Variants of a minibinder against HicA

The target is the bacterial protein HicA, in this sequence: MNSKQRKTLEAIFTSPVNGNLEWARIEALFVAVGCRVIEGHGSSVAFEKDGLRAYFHRPHPQKEALKYRVRLAREHLEKLGVTP

The starting minibinder has 94 residues: SAEEREAKKLSNFIVDFMEQLVENLMGMSKEEADALIEAMKEQLEEDQKFLEKYQAKEVVEKYKKLKYAIVEEKDPEKSIKAFKEFKKAYLKNQ

Every structure and every effect on binding described here is a computational prediction, and none has been measured.

The first design carries F50L, which is predicted to weaken binding greatly. Phe50, on the binder's second helix, rests against the target's His41, and with leucine there the binder no longer settles into a reliable position on the target. A flat aromatic ring probably offers the histidine a better surface than a smaller, branched side chain does. The starting design is kept.

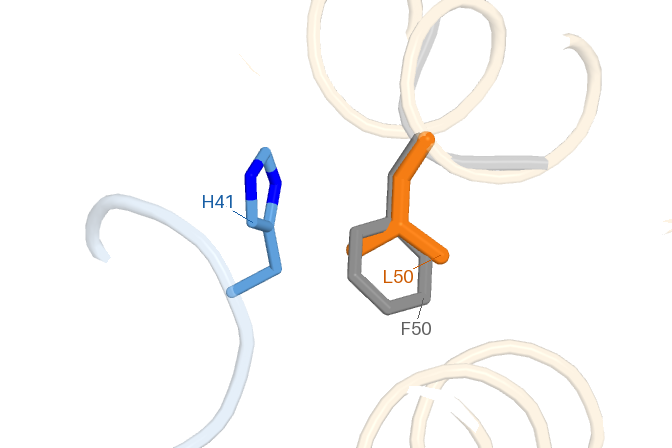
F50L beside the target's His41, with the variant laid onto the earlier design's pose, the old side chain in gray, the new one in orange and the target residue in blue. These views use one predicted model apiece and draw its polar contacts as dashes; the discussion ignores those that don't recur across predictions.

The E32D variant's predicted grip on the target is far tighter than before. Glu32, on the binder's second helix, forms a salt bridge with the target's Arg71. Aspartate, shorter by one methylene group, keeps that bridge and also lies against the target's Tyr68. Elsewhere the binder's Met28 gains contact with the target's Leu72, while the binder's Gln43 gives up a hydrogen bond to the side chain of the target's Ser43. The shorter acid may let this end of the binder sit closer to the target's helix. This becomes the best design so far, and E32D is carried forward.

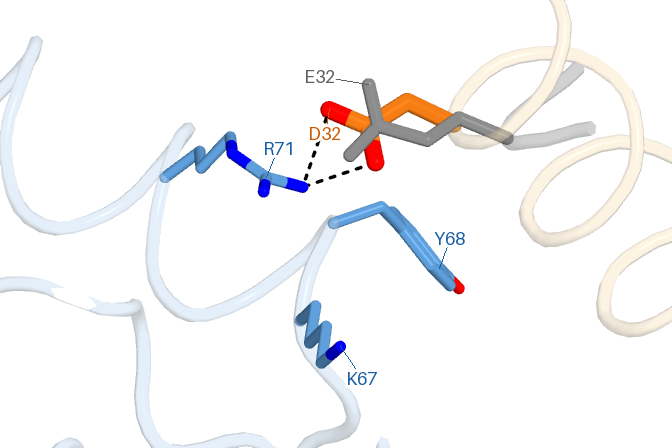
E32D with the target's Lys67, Tyr68 and Arg71.

Q20F sharply weakens modelled binding to the target. From the binder's first helix, Gln20 hydrogen-bonds to the backbone of the target's Arg53 and Tyr55 and touches Ala54 and Tyr55 in the same strand. With phenylalanine, no dependable arrangement of the complex emerges. An amide can both donate and accept hydrogen bonds, which suits exposed strand backbone, whereas a phenyl ring would presumably cover those polar groups without satisfying them. Gln20 stays.

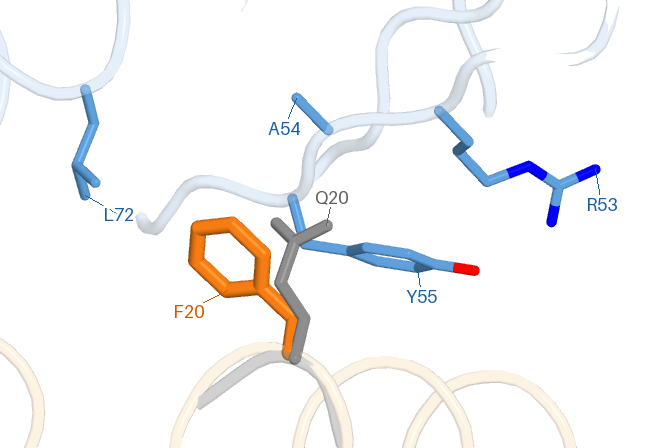
Q20F laid onto the earlier design's pose, with the target's Arg53, Ala54, Tyr55 and Leu72.

With A39M, the binder is expected to bind the target much less avidly. Ala39, on the binder's second helix, only grazes the target's His57, Tyr68 and Arg69. Methionine reaches the target's Leu66 and Tyr68, but the binder's Phe17 comes away from the target's Ser44 and Phe56, and the binder's Asp32 from the target's Tyr68. The longer side chain seems to act as a wedge, making its own contacts at the expense of the wider fit. The mutation is dropped.

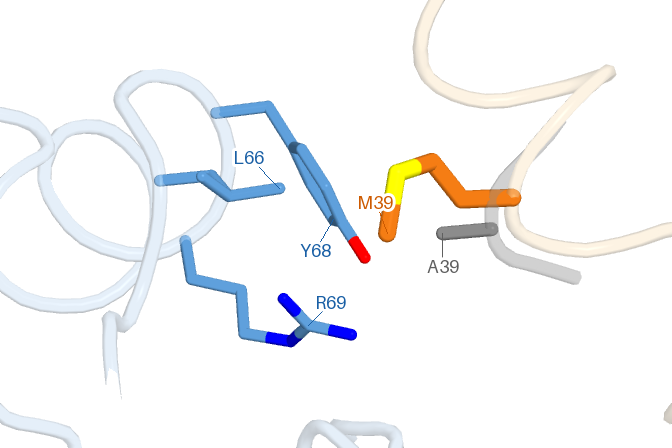
A39M with the target's Leu66, Tyr68 and Arg69.

According to the structural model, F17L greatly decreases binding to the target. Phe17, on the binder's first helix, lies across the target's Ser44, Tyr55 and Phe56, and of these leucine reaches only Tyr55. Both side chains are hydrophobic, so the result suggests that shape matters here and that a greasy residue alone is not enough. Leucine is not adopted.

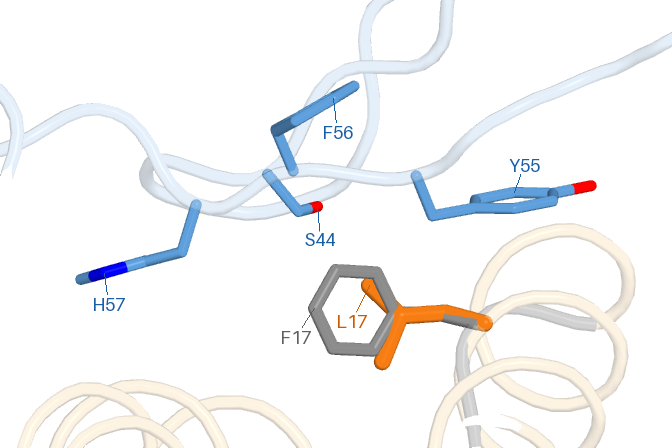
F17L with the target's Ser44, Tyr55, Phe56 and His57.

After Q43H/F50N, the binder is predicted to bind more loosely. Gln43, on its second helix, hydrogen-bonds to the backbone of the target's His41 and Ser43 and touches the target's Gly42 and His57. Histidine retains only the His57 contact. The binder's Asn50 replaces ring packing on the target's His41 with a hydrogen bond, and the binder's Leu10 shifts from the target's Gly40 to His41. Losing the backbone bonds is a plausible cause, but the two mutations cannot be judged separately, and neither is kept.

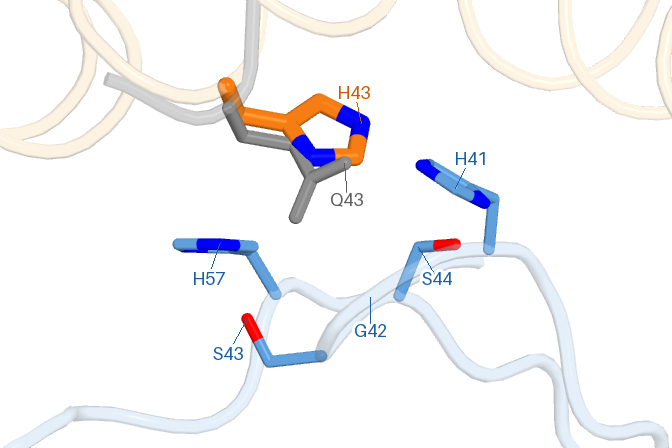
Q43H with the target's His41, Gly42, Ser43, Ser44 and His57.

A39Y weakens computed binding severely. Where the binder's alanine sits lightly against the target's His57, Tyr68 and Arg69, tyrosine leaves the complex without a trustworthy structure. Since a flexible chain and an aromatic ring both fare badly at this position, the simplest inference is that there is little room. Ala39 remains.

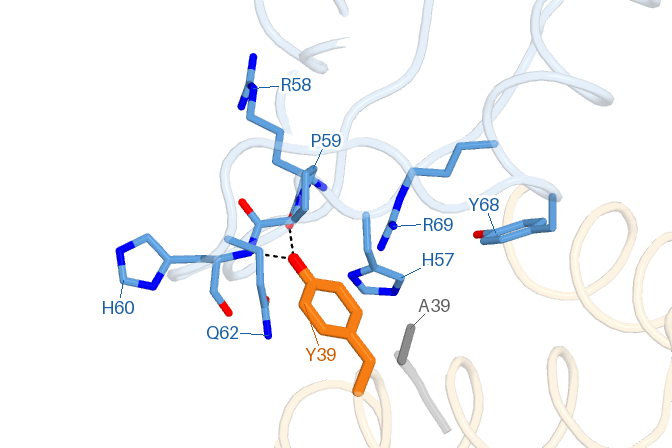
A39Y with target residues including His57, Pro59, His60, Tyr68 and Arg69.

The F50Y variant's modelled grip on the target is far looser than that of the best design so far. Tyrosine preserves the ring that meets the target's His41 and adds only a hydroxyl, yet the binder can no longer be placed with confidence. The hydroxyl may crowd the site or be costly to remove from water, though there are no reliable contacts to confirm either idea. The binder keeps Phe50.

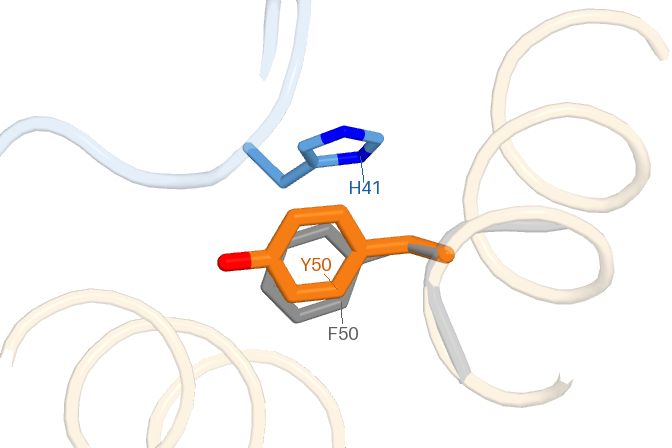
F50Y laid onto the earlier design's pose, with the target's His41.

F17H/M26A is predicted to strengthen binding to the target. Both mutations lie on the binder's first helix. His17 stays against the target's Tyr55 but lacks phenylalanine's contacts with the target's Ser44 and Phe56, and binder position 26 makes no lasting contact as either methionine or alanine. The contacts do not explain the gain, and neither mutation can take the credit alone. Leucine at position 17 loses the same contacts and does much worse, so a flat ring beside the target's Tyr55 may matter more than those contacts do. Both mutations join E32D in the best design so far.

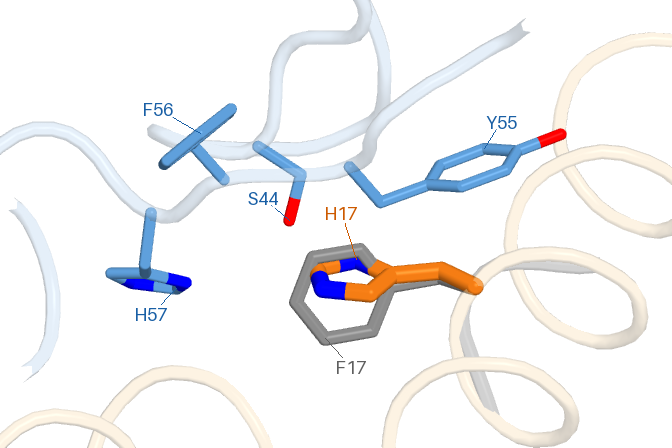
F17H with the target's Ser44, Tyr55, Phe56 and His57.

With K9R, the binder is expected to bind the target more avidly. Lys9, on the binder's first helix, has no stable partner on the target, whereas arginine hydrogen-bonds to the backbone of the target's Glu39. The neighbouring binder residue, Leu10, also gains contact with the target's His41. The charge is unchanged, so the benefit probably comes from arginine's longer reach and its guanidinium group, a good donor to backbone carbonyls. K9R is carried forward.

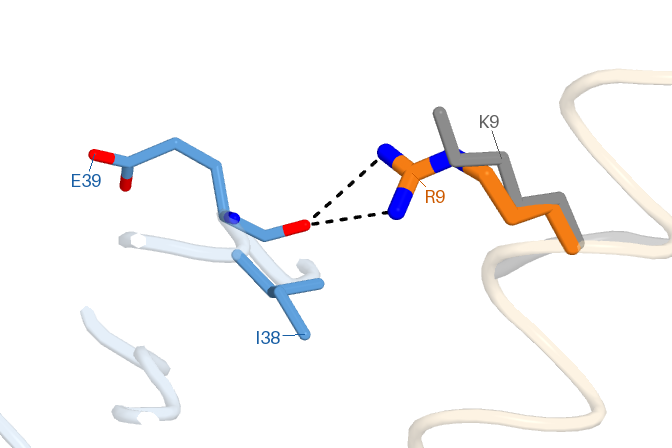
K9R with the target's Ile38 and Glu39.

In the structural model, L36Q decreases binding to the target. Leu36, on the binder's second helix, rests on the target's Tyr68. Glutamine does too, but the binder's Met28 and Ala35 both lose touch with that tyrosine. The binder's Gln43 regains its hydrogen bond to the target's Ser43 side chain, which is evidently not enough to compensate. A polar amide appears to unsettle the hydrophobic cluster around the tyrosine ring, and leucine is retained.

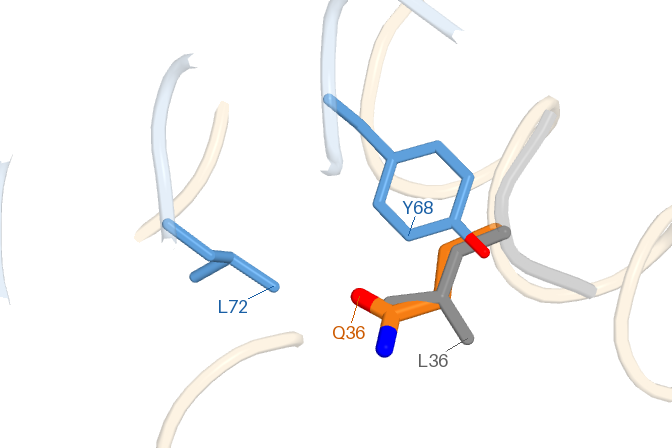
L36Q with the target's Tyr68 and Leu72.

After M28Q/F50L, the binder is computed to bind much more loosely. Met28, in the loop between its first two helices, covers the target's Tyr68 and Leu72, while glutamine merely brushes the target's Arg71. The binder's Leu50 still meets the target's His41. Hydrogen bonds appear from binder Asp16 to target Tyr55 and from binder Gln43 to the backbone of target Ser44. However, the binder's Phe13, Gln20 and Asp32 lose their respective contacts with the target's Glu39, Arg53 backbone and Tyr68. Uncovering the hydrophobic patch probably hurts, but F50L alone is already damaging in the starting design, so the loss cannot be assigned to M28Q. Both are discarded.

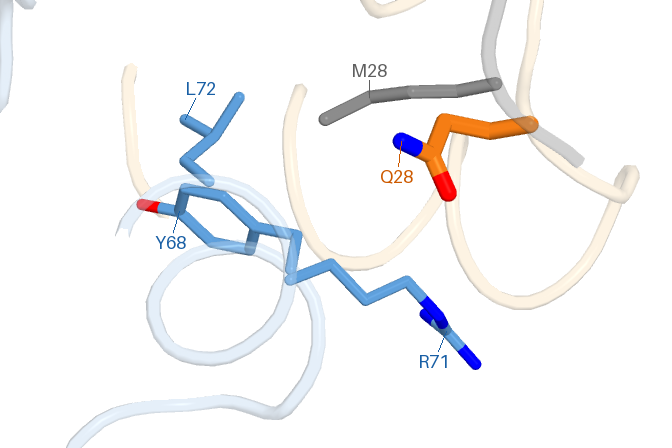
M28Q with the target's Tyr68, Arg71 and Leu72.

N24V/D32W greatly weakens predicted binding. Asn24, on the binder's first helix, touches the target's Leu72, and the binder's Asp32 sits against the target's Tyr68 and Arg71, pairing with the arginine's charge. The variant has no convincing placement on the target. Tryptophan cannot form the salt bridge and is far bulkier, which could account for the result, though valine may contribute as well. Neither mutation goes forward.

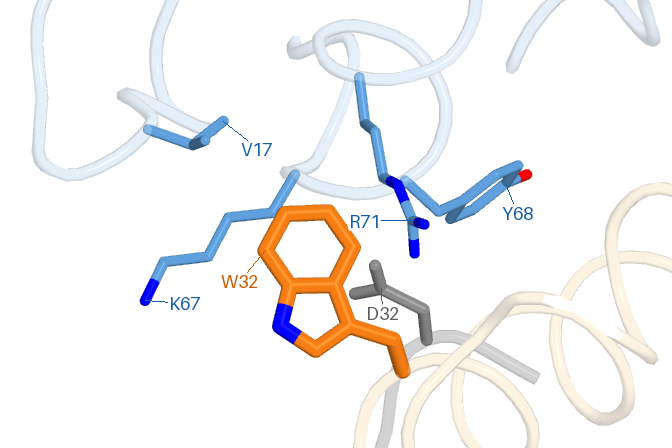
D32W with the target's Val17, Lys67, Tyr68 and Arg71.

The L10M/Q43M variant's computed grip on the target is looser than before. The binder's Leu10 lies on the target's Gly40 and His41, but methionine there hardly reaches His41. The binder's Met43 keeps contact with the target's His57 and loses glutamine's hydrogen bonds to the backbone of the target's His41 and Ser43. Both replacements of Gln43 thus remove these bonds and accompany a decline, which suggests that the amide is useful, although neither is tested alone. The best design so far is unchanged.

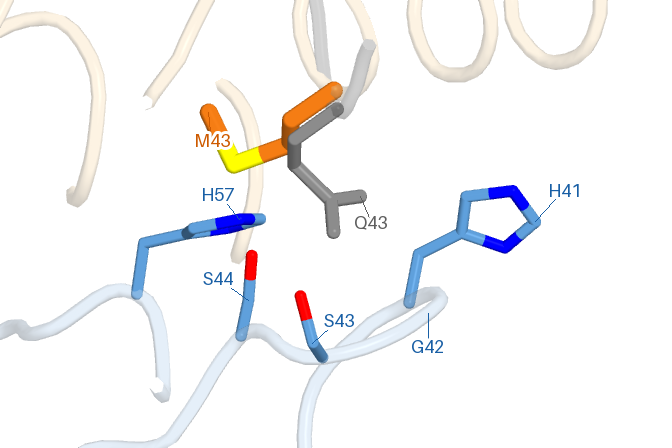
Q43M with the target's His41, Gly42, Ser43, Ser44 and His57.

F13N is predicted to weaken binding to the target by a wide margin. Phe13, on the binder's first helix, spreads over the target's strands, touching Ile38, Glu39, Gly40, Ser44, Val45, Ala46 and Tyr55. Asparagine keeps only the packing on the target's Gly40 and makes a hydrogen bond to its Ser44. The small glycine, serine and alanine probably leave a shallow hollow that a large ring fills and a short polar side chain cannot. Phenylalanine stays.

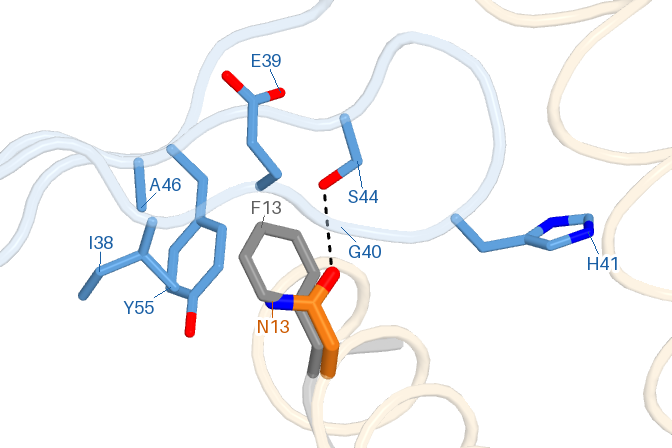
F13N with the target's Ile38, Glu39, Gly40, His41, Ser44, Ala46 and Tyr55.

With A69V, the binder is expected to bind the target much as before. Position 69 is on the binder's third helix, and neither alanine nor valine there makes a persistent contact with the target. A modest increase in size away from the interface seems to be tolerated without benefit, and the mutation is not retained.

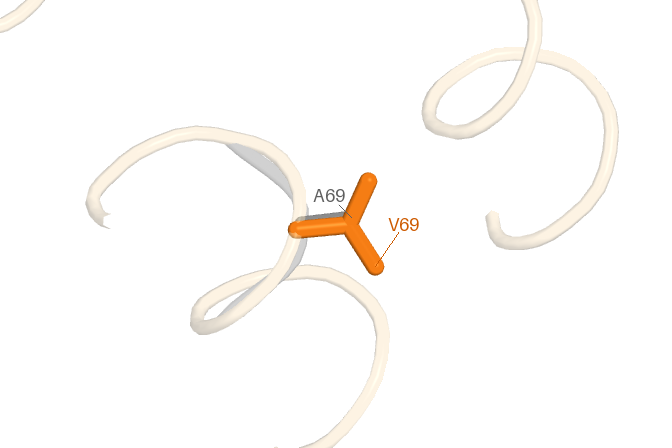
A69V, with no target residue close enough to be drawn.

According to the structural model, E46K leaves binding to the target essentially unaffected. Glu46, on the binder's second helix, only skims the target's His41, and lysine does the same. That even a charge reversal makes so little difference suggests a position at the rim of the interface, largely facing water. The glutamate is kept.

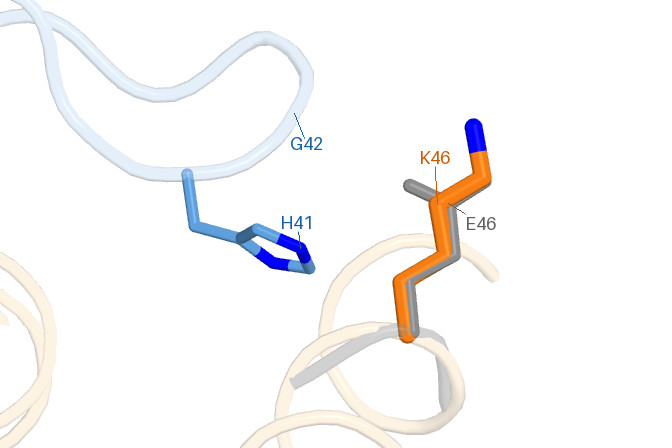
E46K with the target's His41 and Gly42.

The best design overall is K9R/F17H/M26A/E32D, which has a confidently modelled interface and is predicted to bind far better than the starting design. Its sequence is: SAEEREAKRLSNFIVDHMEQLVENLAGMSKEDADALIEAMKEQLEEDQKFLEKYQAKEVVEKYKKLKYAIVEEKDPEKSIKAFKEFKKAYLKNQ

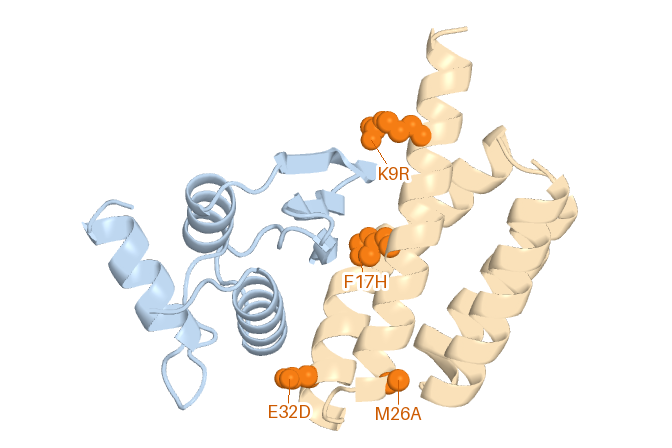
The whole final complex, with the target in pale blue, the binder in pale orange and the side chains that differ from the start as orange spheres.

Along the strands of HicA, the predictions favor a binder helix that combines flat rings with hydrogen bonds to the backbone. The binder's Phe13 covers the broad patch around the target's Gly40, Ala46 and Tyr55. At binder position 17, phenylalanine or histidine is preferred to leucine, with histidine seen only alongside M26A. On either side, the binder's Arg9 bonds to the backbone of the target's Glu39, and the binder's Gln20 to that of the target's Arg53 and Tyr55. Around the target's His41 and the adjoining loop, the favored binder residues are Phe50 and, on the less direct evidence of paired mutations, Leu10 and Gln43.

Against the target's helix, the predictions favor a short acid at binder position 32 to pair with the target's Arg71. They also favor hydrophobic side chains around the target's Tyr68 and Leu72, supplied by the binder's Leu36 and probably Met28, with a small alanine at binder position 39. The changes to avoid in the binder are added bulk at 39, polar replacements at 13 or 36, leucine or tyrosine at 50, and replacements that give up the backbone hydrogen bonds or the salt bridge.